Tuning a helical minibinder against an Immunity MXAN-0049 protein

The target is an Immunity MXAN-0049 protein domain-containing protein from Pseudomonas, and the sequence used here may be just one domain of it.

Target sequence: MTKLYLLEISNNYPESHWFKFKHPEGVDAIEFSQSKKIDTEIETTFEKNSKKTSSKILEHDFFFSDGPNFISPKFSDLIRSEQITGLQLMATSIAINKEIHTGYNIFVVTNKRNCFNEKKSSFEPLLPYLPDGPRKYTSISLDQMTTHDTDVFRAQEDFTRIIVSQRFRDLCLSNNLNGLKFVE

Starting binder: LVERLRQDSRETIAELDALIEAAAGDEIRQARLRKRRVNALIEAYQVFEWYGLEDDERAVAREIRAQ

Predicted complex (target, then binder):
């Protein structure tokens, strides 16, 4: 039985390294977080202006933005060669100080599962006057008995949470990918 | 219930917008407040999605990308 992990941004990823997501009018950034394949071709770019941090930014493999996560060419190649499942890689580019870098891909998760251990996790109502409404999880424990058919999926309980297989984690670590944190 | 959900969302965003404006000149504080604003919009999205309020859900989604 393979272990499951929460995929998070690395603790040492500076908040100042956020990219601005640029897309055509009429596209909502949250579409990339809906746990389904995107069937249309969408031209996108991720922009940042920061002269002092550009070389450190390019050392990362997993990126944060005001839209979806995106990944480096190195990470993209690993996903393809190891046939990691549960992802759609959508070609994009990044612009750092107006310099264009290609080979980057949007990290589109295409599967979701209920995967939180309700007895070991802590939560409260998102709105106190709606006790039966959506929950805000304050501590997450994964149900390691979760049935899954992909290496990557989002939590049904909280779509902002990405879960990965032990195989995914081990491949990332053995290839020294930067910008990733795996939490039990 | 619906109007209360809409009002709570609007009030939260208006308060954050006022705090962001008041923090003019403090780039670090403004960045922290803008992150709180994005999180508040995500929470509003989750509420509207939970109750099937598709028009409100879409409106919040469009505002999230404007950060």
């Amino acid at each position: 039985m393979t272990k499951l992990y929460l995929l998070e941004i690395s603790n040492n990823y500076p908040e100042s390294h956020w990219f601005k997501f640029k897309h055509p009018e009429g596209v909502d950034a949250i579409e990339f977080s809906q746990s389904k394949k995107i069937d249309t071709e969408i031209e996108t770019t991720f922009e940042k202006n920061s002269k002092k941090t550009s070389s450190k930014i390019l050392e990362h493999d997993f990126f944060f933005s005001d839209g979806p996560n995106f990944i480096s060419p190195k990470f993209s190649d690993l996903i393809r060669s190891e046939q990691i499942t549960g992802l759609q890689l959508m070609a994009t580019s990044i612009a750092i100080n107006k310099e264009i870098h290609t080979g980057y891909n949007i990290f589109v998760v295409t599967n979701k599962r209920n995967c939180f251990n309700e007895k070991k996790s802590s939560f409260e109502p998102l709105l106190p006057y709606l006790p039966d409404g959506p929950r805000k999880y304050t501590s997450i424990s994964l149900d390691q008995m979760t049935t899954h058919d992909t290496d990557v999926f989002r939590a049904q309980e909280d779509f902002t949470r990405i879960i990965v297989s032990q195989r995914f984690r081990d491949l990332c670590l053995s290839n020294n990918l930067n910008g990733l944190k795996f939490v039990e | 219930l619906v109007e209360r959900l809409r009002q709570d969302s609007r009030e939260t965003i208006a308060e954050l917008d006022a705090l962001i404006e008041a923090a003019a000149g403090d780039e670090i504080r403004q960045a922290r407040l803008r992150k709180r604003r994005v999180n508040a919009l995500i929470e509003a999205y989750q509420v509207f999605e939970w109750y099937g309020l598709e028009d409100d859900e879409r409106a919040v989604a469009r505002e999230i990308r404007a950060q």

The site is mostly loops, with a short helical stretch and a few strand residues. It mixes nonpolar side chains, including the target's W18, I30, L126, L130 and F159, with charged ones such as E15, D28, K112 and K136. The binder has 67 residues in three helices, and its second helix makes much of the initial contact.

All structures and binding changes here come from computation, with nothing measured in a lab. Each trial mutates the working design, meaning the best one so far, and is compared with it.

What does R6K+N39D+E57F do to the starting binder? The three positions lie in the first, second and third helix respectively, and none has a steady contact with the target.

Prediction: The modelled interaction gets much stronger, and this becomes the working design. The binder shifts, with D39 against the target's T160 and F57 against its I30, while K6 stays out of contact. Binder A31, V38 and I42 also gain contacts with target W18, D66 and S33. An aromatic ring suits a nonpolar partner like isoleucine, but the three mutations arrive together, so none can take the credit alone.

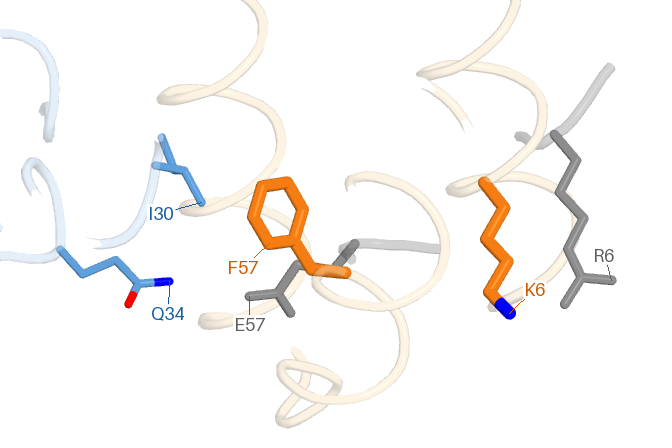
E57F and R6K with target I30 and Q34, showing old side chains in gray, new ones in orange and target residues in blue. The close-ups each come from a single predicted structure, whose polar contacts are dashed; only those that persist from model to model count as bonds in the text.

How about R58K+A61M+R62Y in the third helix? All three original residues only graze the target's D28.

Prediction: The set is expected to make little difference and is not kept. M61 rests against the target's D28, while K58 and Y62 find no steady partner. Trading marginal contacts along this edge appears to matter little.

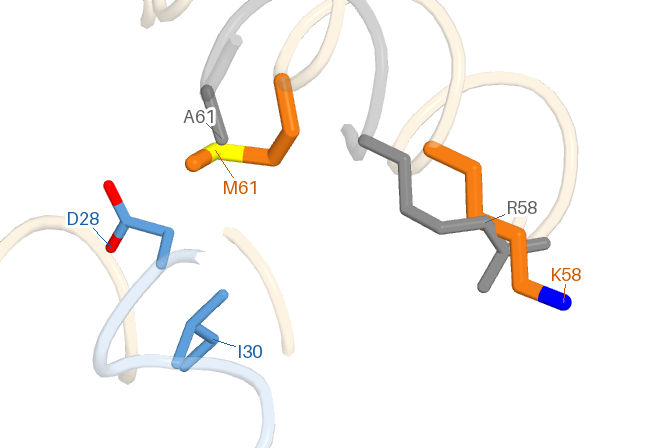
A61M and R58K with target D28 and I30.

What happens with W50M? This second-helix tryptophan lies against G133 and P134 in a target loop.

Prediction: The mutation is predicted to be harmless but no improvement, so W50 stays. Methionine covers the same two residues, although some other contacts go, including the salt bridge from binder E43 to target K136. A flexible nonpolar chain seems able to stand in for the ring.

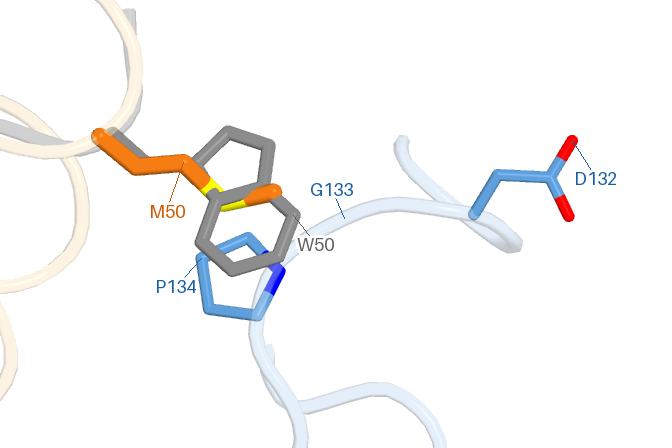
W50M with target D132, G133 and P134.

And E49K, one position earlier? The binder's E49 forms a salt bridge with the target's K112 and sits against its F159.

Prediction: This is a far poorer predicted binder, and E49 stays. K49 hydrogen bonds to the target's Q34 but keeps neither original contact, and binder A31, D39 and I42 each lose a contact too. Replacing an attractive charge pair with two positive charges is the likely cause.

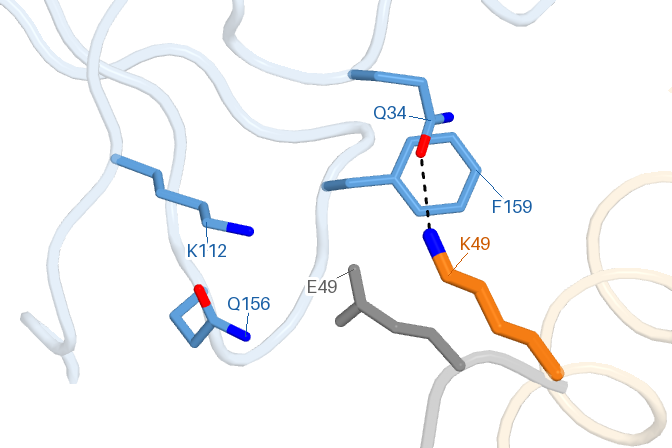
E49K with target Q34, K112, Q156 and F159.

What follows from K35R+W50F+F57K? In the second helix, K35 touches the target's W18 and F64, and W50 covers its G133 and P134. In the third, F57 meets its I30.

Prediction: The combination is predicted to destabilize the complex severely and is dropped. The pose moves. R35 retains only the target's W18, F50 still covers the loop, and K57 has no steady partner. Losing nonpolar contact at positions 35 and 57 could explain the result, though the effects cannot be separated.

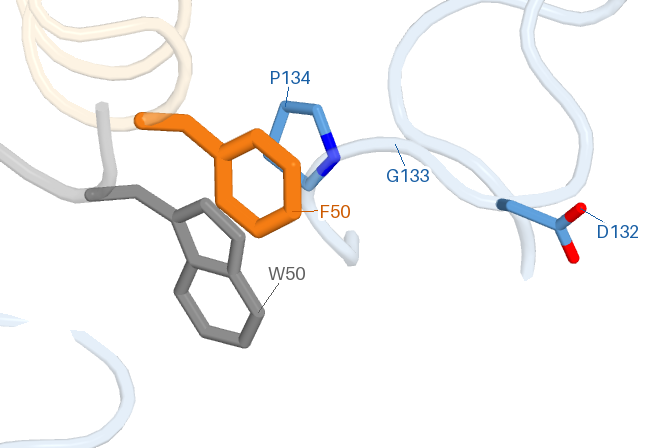
W50F with target D132, G133 and P134.

What about Q30R? This glutamine, early in the binder's second helix, makes no steady contact with the target.

Prediction: The mutation is expected to help, and it joins the working design. R30 lies along the target's E15 and forms a salt bridge with it, while binder E27 gains a hydrogen bond to the backbone of target S16. The long, positive side chain probably secures this end of the helix to the acidic loop.

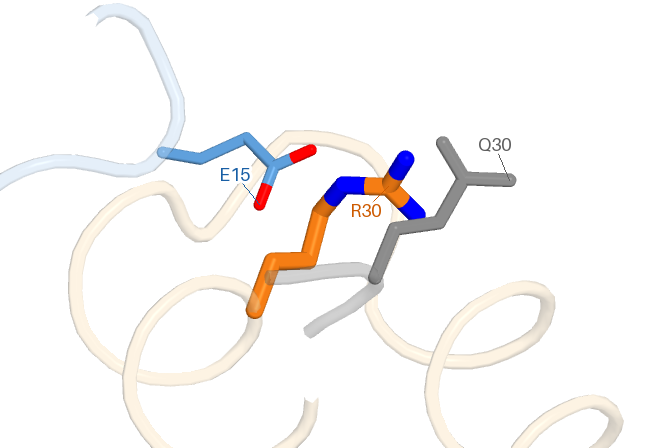
Q30R with target E15.

How does E49Q fare? It keeps the shape of the glutamate that pairs with the target's K112 and touches its F159, but removes the charge.

Prediction: The modelled interaction gets much weaker, so the mutation is set aside. Q49 only brushes the target's Q34 and F159, and the salt bridge is gone. Since a near match in shape falls short, the negative charge itself seems to be what counts.

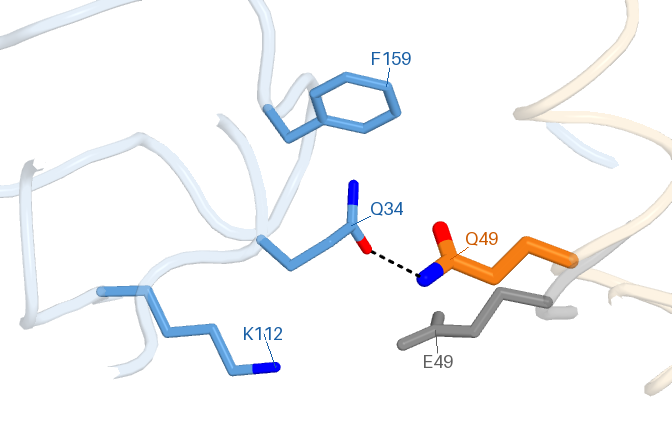
E49Q with target Q34, K112 and F159.

What is the effect of S9V? This first-helix serine has no steady contact with the target.

Prediction: It is expected to hurt, and S9 stays. Valine makes no contact either. Farther off, binder E27 loses contacts with target P14 and E15, while binder R32 and R34 gain salt bridges. The effect is presumably indirect, and the contacts do not explain it.

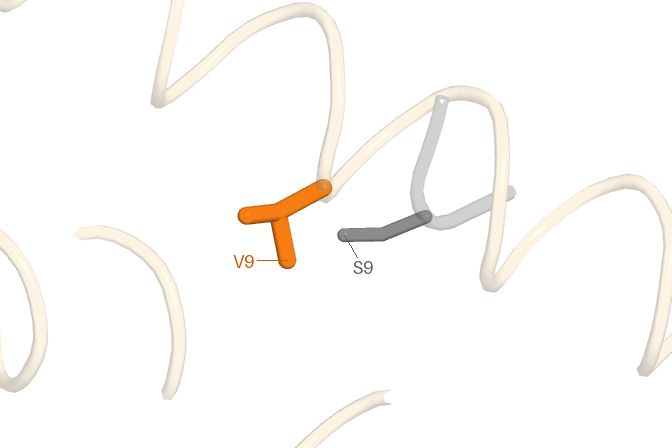
S9V, with no target residue close enough to be drawn.

And L5F, also in the first helix? The leucine sits just within reach of the target's L127, Y129 and L130.

Prediction: The mutation is predicted to be very harmful and is discarded. F5 does settle against the target's L127, but the binder shifts and its D8 loses both its packing and its hydrogen bond with target Y129. The larger ring may win one contact by pushing the helix away from others.

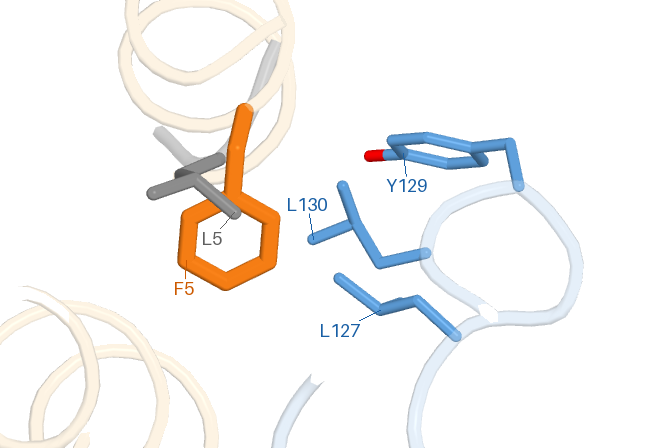
L5F with target L127, Y129 and L130.

What comes of A31S+K35N+F57Y? The binder's A31 touches the target's P14, K35 lies against its I9, W18 and F64, and F57 meets its I30.

Prediction: The result is a much poorer predicted binder and is not carried forward. The pose changes, and none of the new residues holds a steady contact. Each mutation plausibly weakens nonpolar packing: two add a hydroxyl, and asparagine lacks lysine's long carbon chain. Their individual shares are unknown.

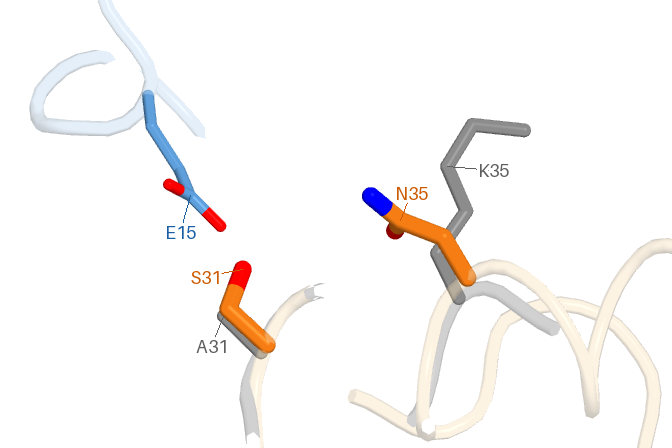
A31S and K35N with target E15, with the old binder laid onto the new pose.

What does R36Q do? This second-helix arginine is near the target's K136, another positive charge.

Prediction: The modelled interaction is essentially unchanged, so the working design keeps R36. Glutamine removes the like-charge pairing and makes no steady contact. Any repulsion between these flexible side chains was probably mild.

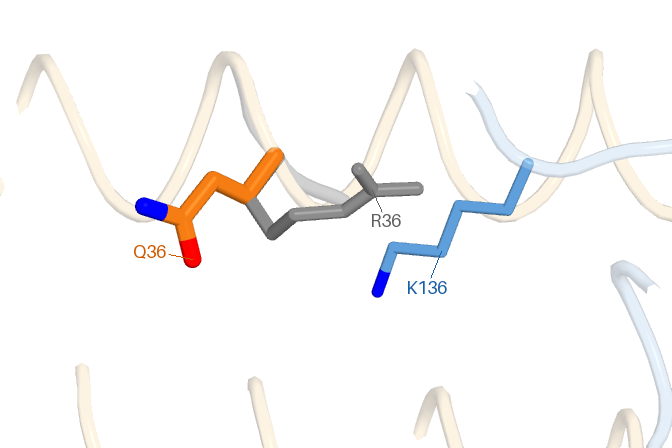
R36Q with target K136.

How about E49N? It puts a shorter, neutral side chain in place of the glutamate that reaches the target's K112 and F159.

Prediction: The mutation is predicted to destabilize the complex and is not adopted. N49 has no salt bridge and only skims the target's F159, which again points to the lost charge pair. The contacts leave unclear why it costs less than glutamine.

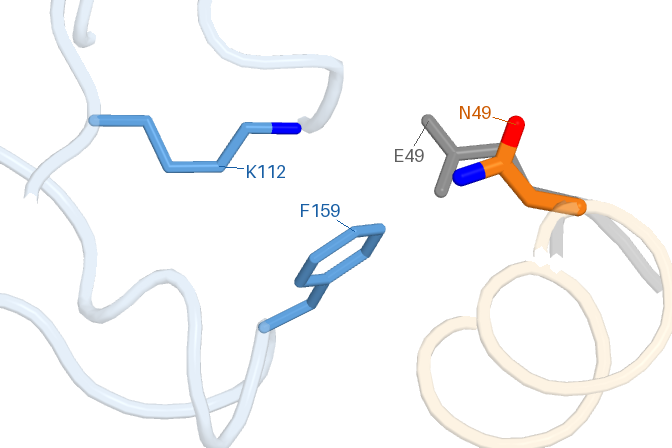
E49N with target K112 and F159.

What happens with R4W+W50H+F57Y, one mutation in each helix? R4 rests on the target's Y129, W50 on its G133 and P134, and F57 on its I30.

Prediction: The set is expected to hurt badly and is dropped. No reliable binding pose emerges, so there are no new contacts to read. Three contact points change at once, and any of them could be responsible.

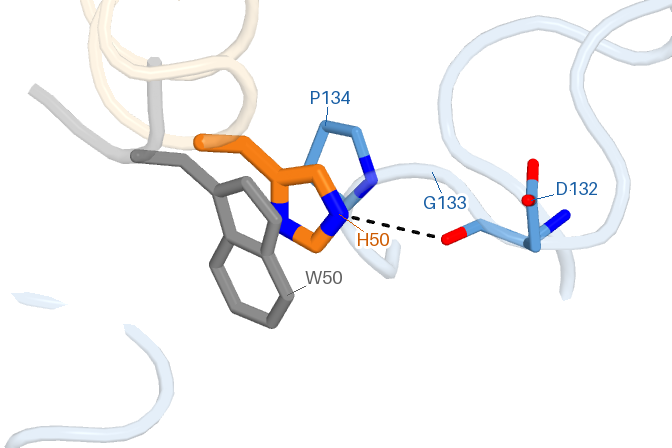
W50H with target D132, G133 and P134.

And E43S, in the second helix? E43 touches the target's L126 and T160 and forms a salt bridge with its K136, while also sitting near its negative D158.

Prediction: The change is predicted to be harmless, though with no gain E43 remains. Serine makes only slight contact with the target's L126 and T160. Losing an attraction and a repulsion together may roughly cancel out, a reminder that salt bridges differ in value.

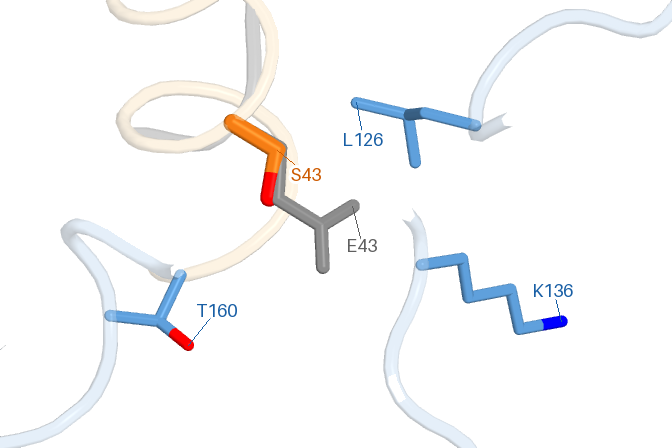
E43S with target L126, K136 and T160.

How does E43Q+W50F+F57Y fare? It alters the binder residues facing the target's L126, K136 and T160, its G133 and P134, and its I30, respectively.

Prediction: The modelled interaction gets far weaker, and the set is not kept. The binder has no dependable pose. F57Y has now appeared in several poor combinations, which makes the extra hydroxyl a suspect, but it has not been tested alone.

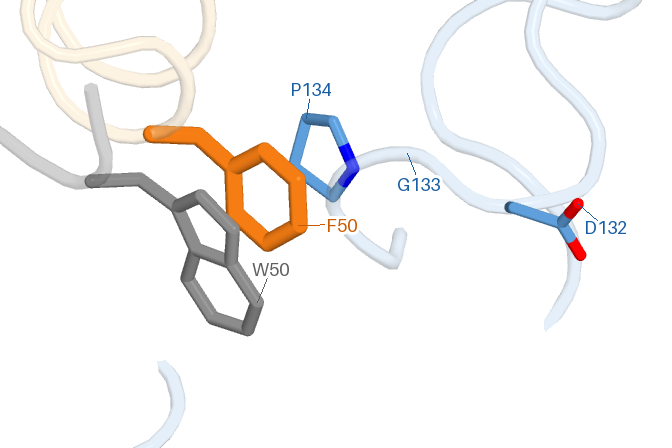
W50F with target D132, G133 and P134.

What about A31Q+E43R+Y45L, all in the second helix? A31 touches the target's P14, E43 contacts its L126, K136 and T160, and Y45 spans its I30, Q34 and F159.

Prediction: Together they are predicted to be very harmful, and none is retained. The binder moves. Q31 has no steady contact, R43 keeps only the target's L126, and L45 keeps only its F159. Crowding at 31, a reversed charge at 43 and reduced coverage at 45 are all possible causes.

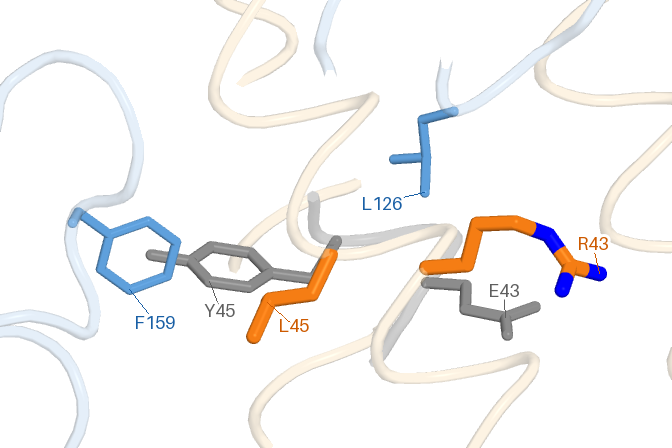
Y45L and E43R with target L126 and F159, with the old binder laid onto the new pose.

What follows from E43Q+E49Y+W50F? The binder's two glutamates pair with the target's K136 and K112 respectively, and its tryptophan covers target G133 and P134.

Prediction: This is a far poorer predicted binder and is set aside. In a shifted pose, Q43 touches the target's L126 and F50 still covers the loop, but Y49 hardly reaches its K112. Both salt bridges are gone. Given the single mutations at 49, losing that glutamate is a likely contributor.

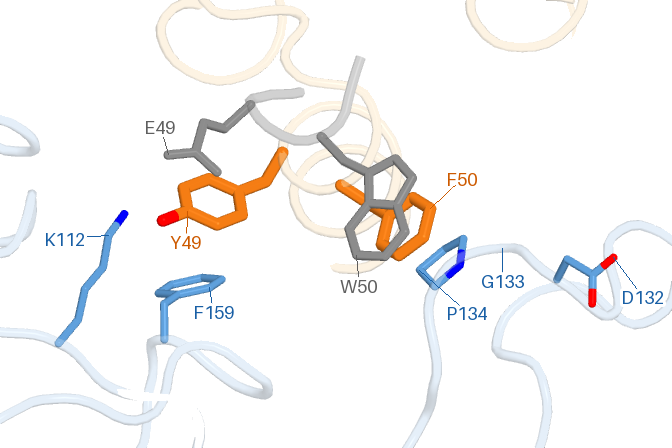
W50F and E49Y with target K112, D132, G133, P134 and F159.

The best design overall carries R6K+Q30R+N39D+E57F. It is a much better predicted binder than the starting design, with a confidently modelled interface.

Final binder: LVERLKQDSRETIAELDALIEAAAGDEIRRARLRKRRVDALIEAYQVFEWYGLEDDFRAVAREIRAQ

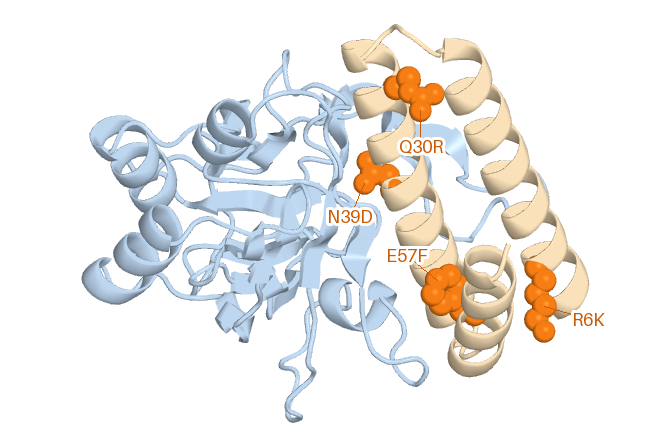
The final complex, with the target in pale blue, the binder in pale orange and side chains that differ from the start as orange spheres.

So what does this target want? The predictions favor two charge pairs on the binder's second helix: glutamate at 49 facing the target's K112, and arginine at 30 facing its E15. Single mutations support both, and every replacement tried at 49 is expected to hurt. The charges at binder positions 36 and 43 appear dispensable individually.

Around these, the favored design relies on nonpolar contact. Binder I42, Y45 and Q46 gather around the target's F159, and position 50 covers its G133 and P134, with either tryptophan or methionine. A small alanine at 31 meets target P14, a long lysine at 35 lies against target I9, W18 and F64, and phenylalanine at 57 meets target I30. The case for those three rests on combined mutations and is less certain.

The predictions also favor leaving the first helix as it sits, with binder R4 and D8 against the target's Y129. They argue against phenylalanine at 5, valine at 9 and, above all, neutralizing or reversing the charge at 49.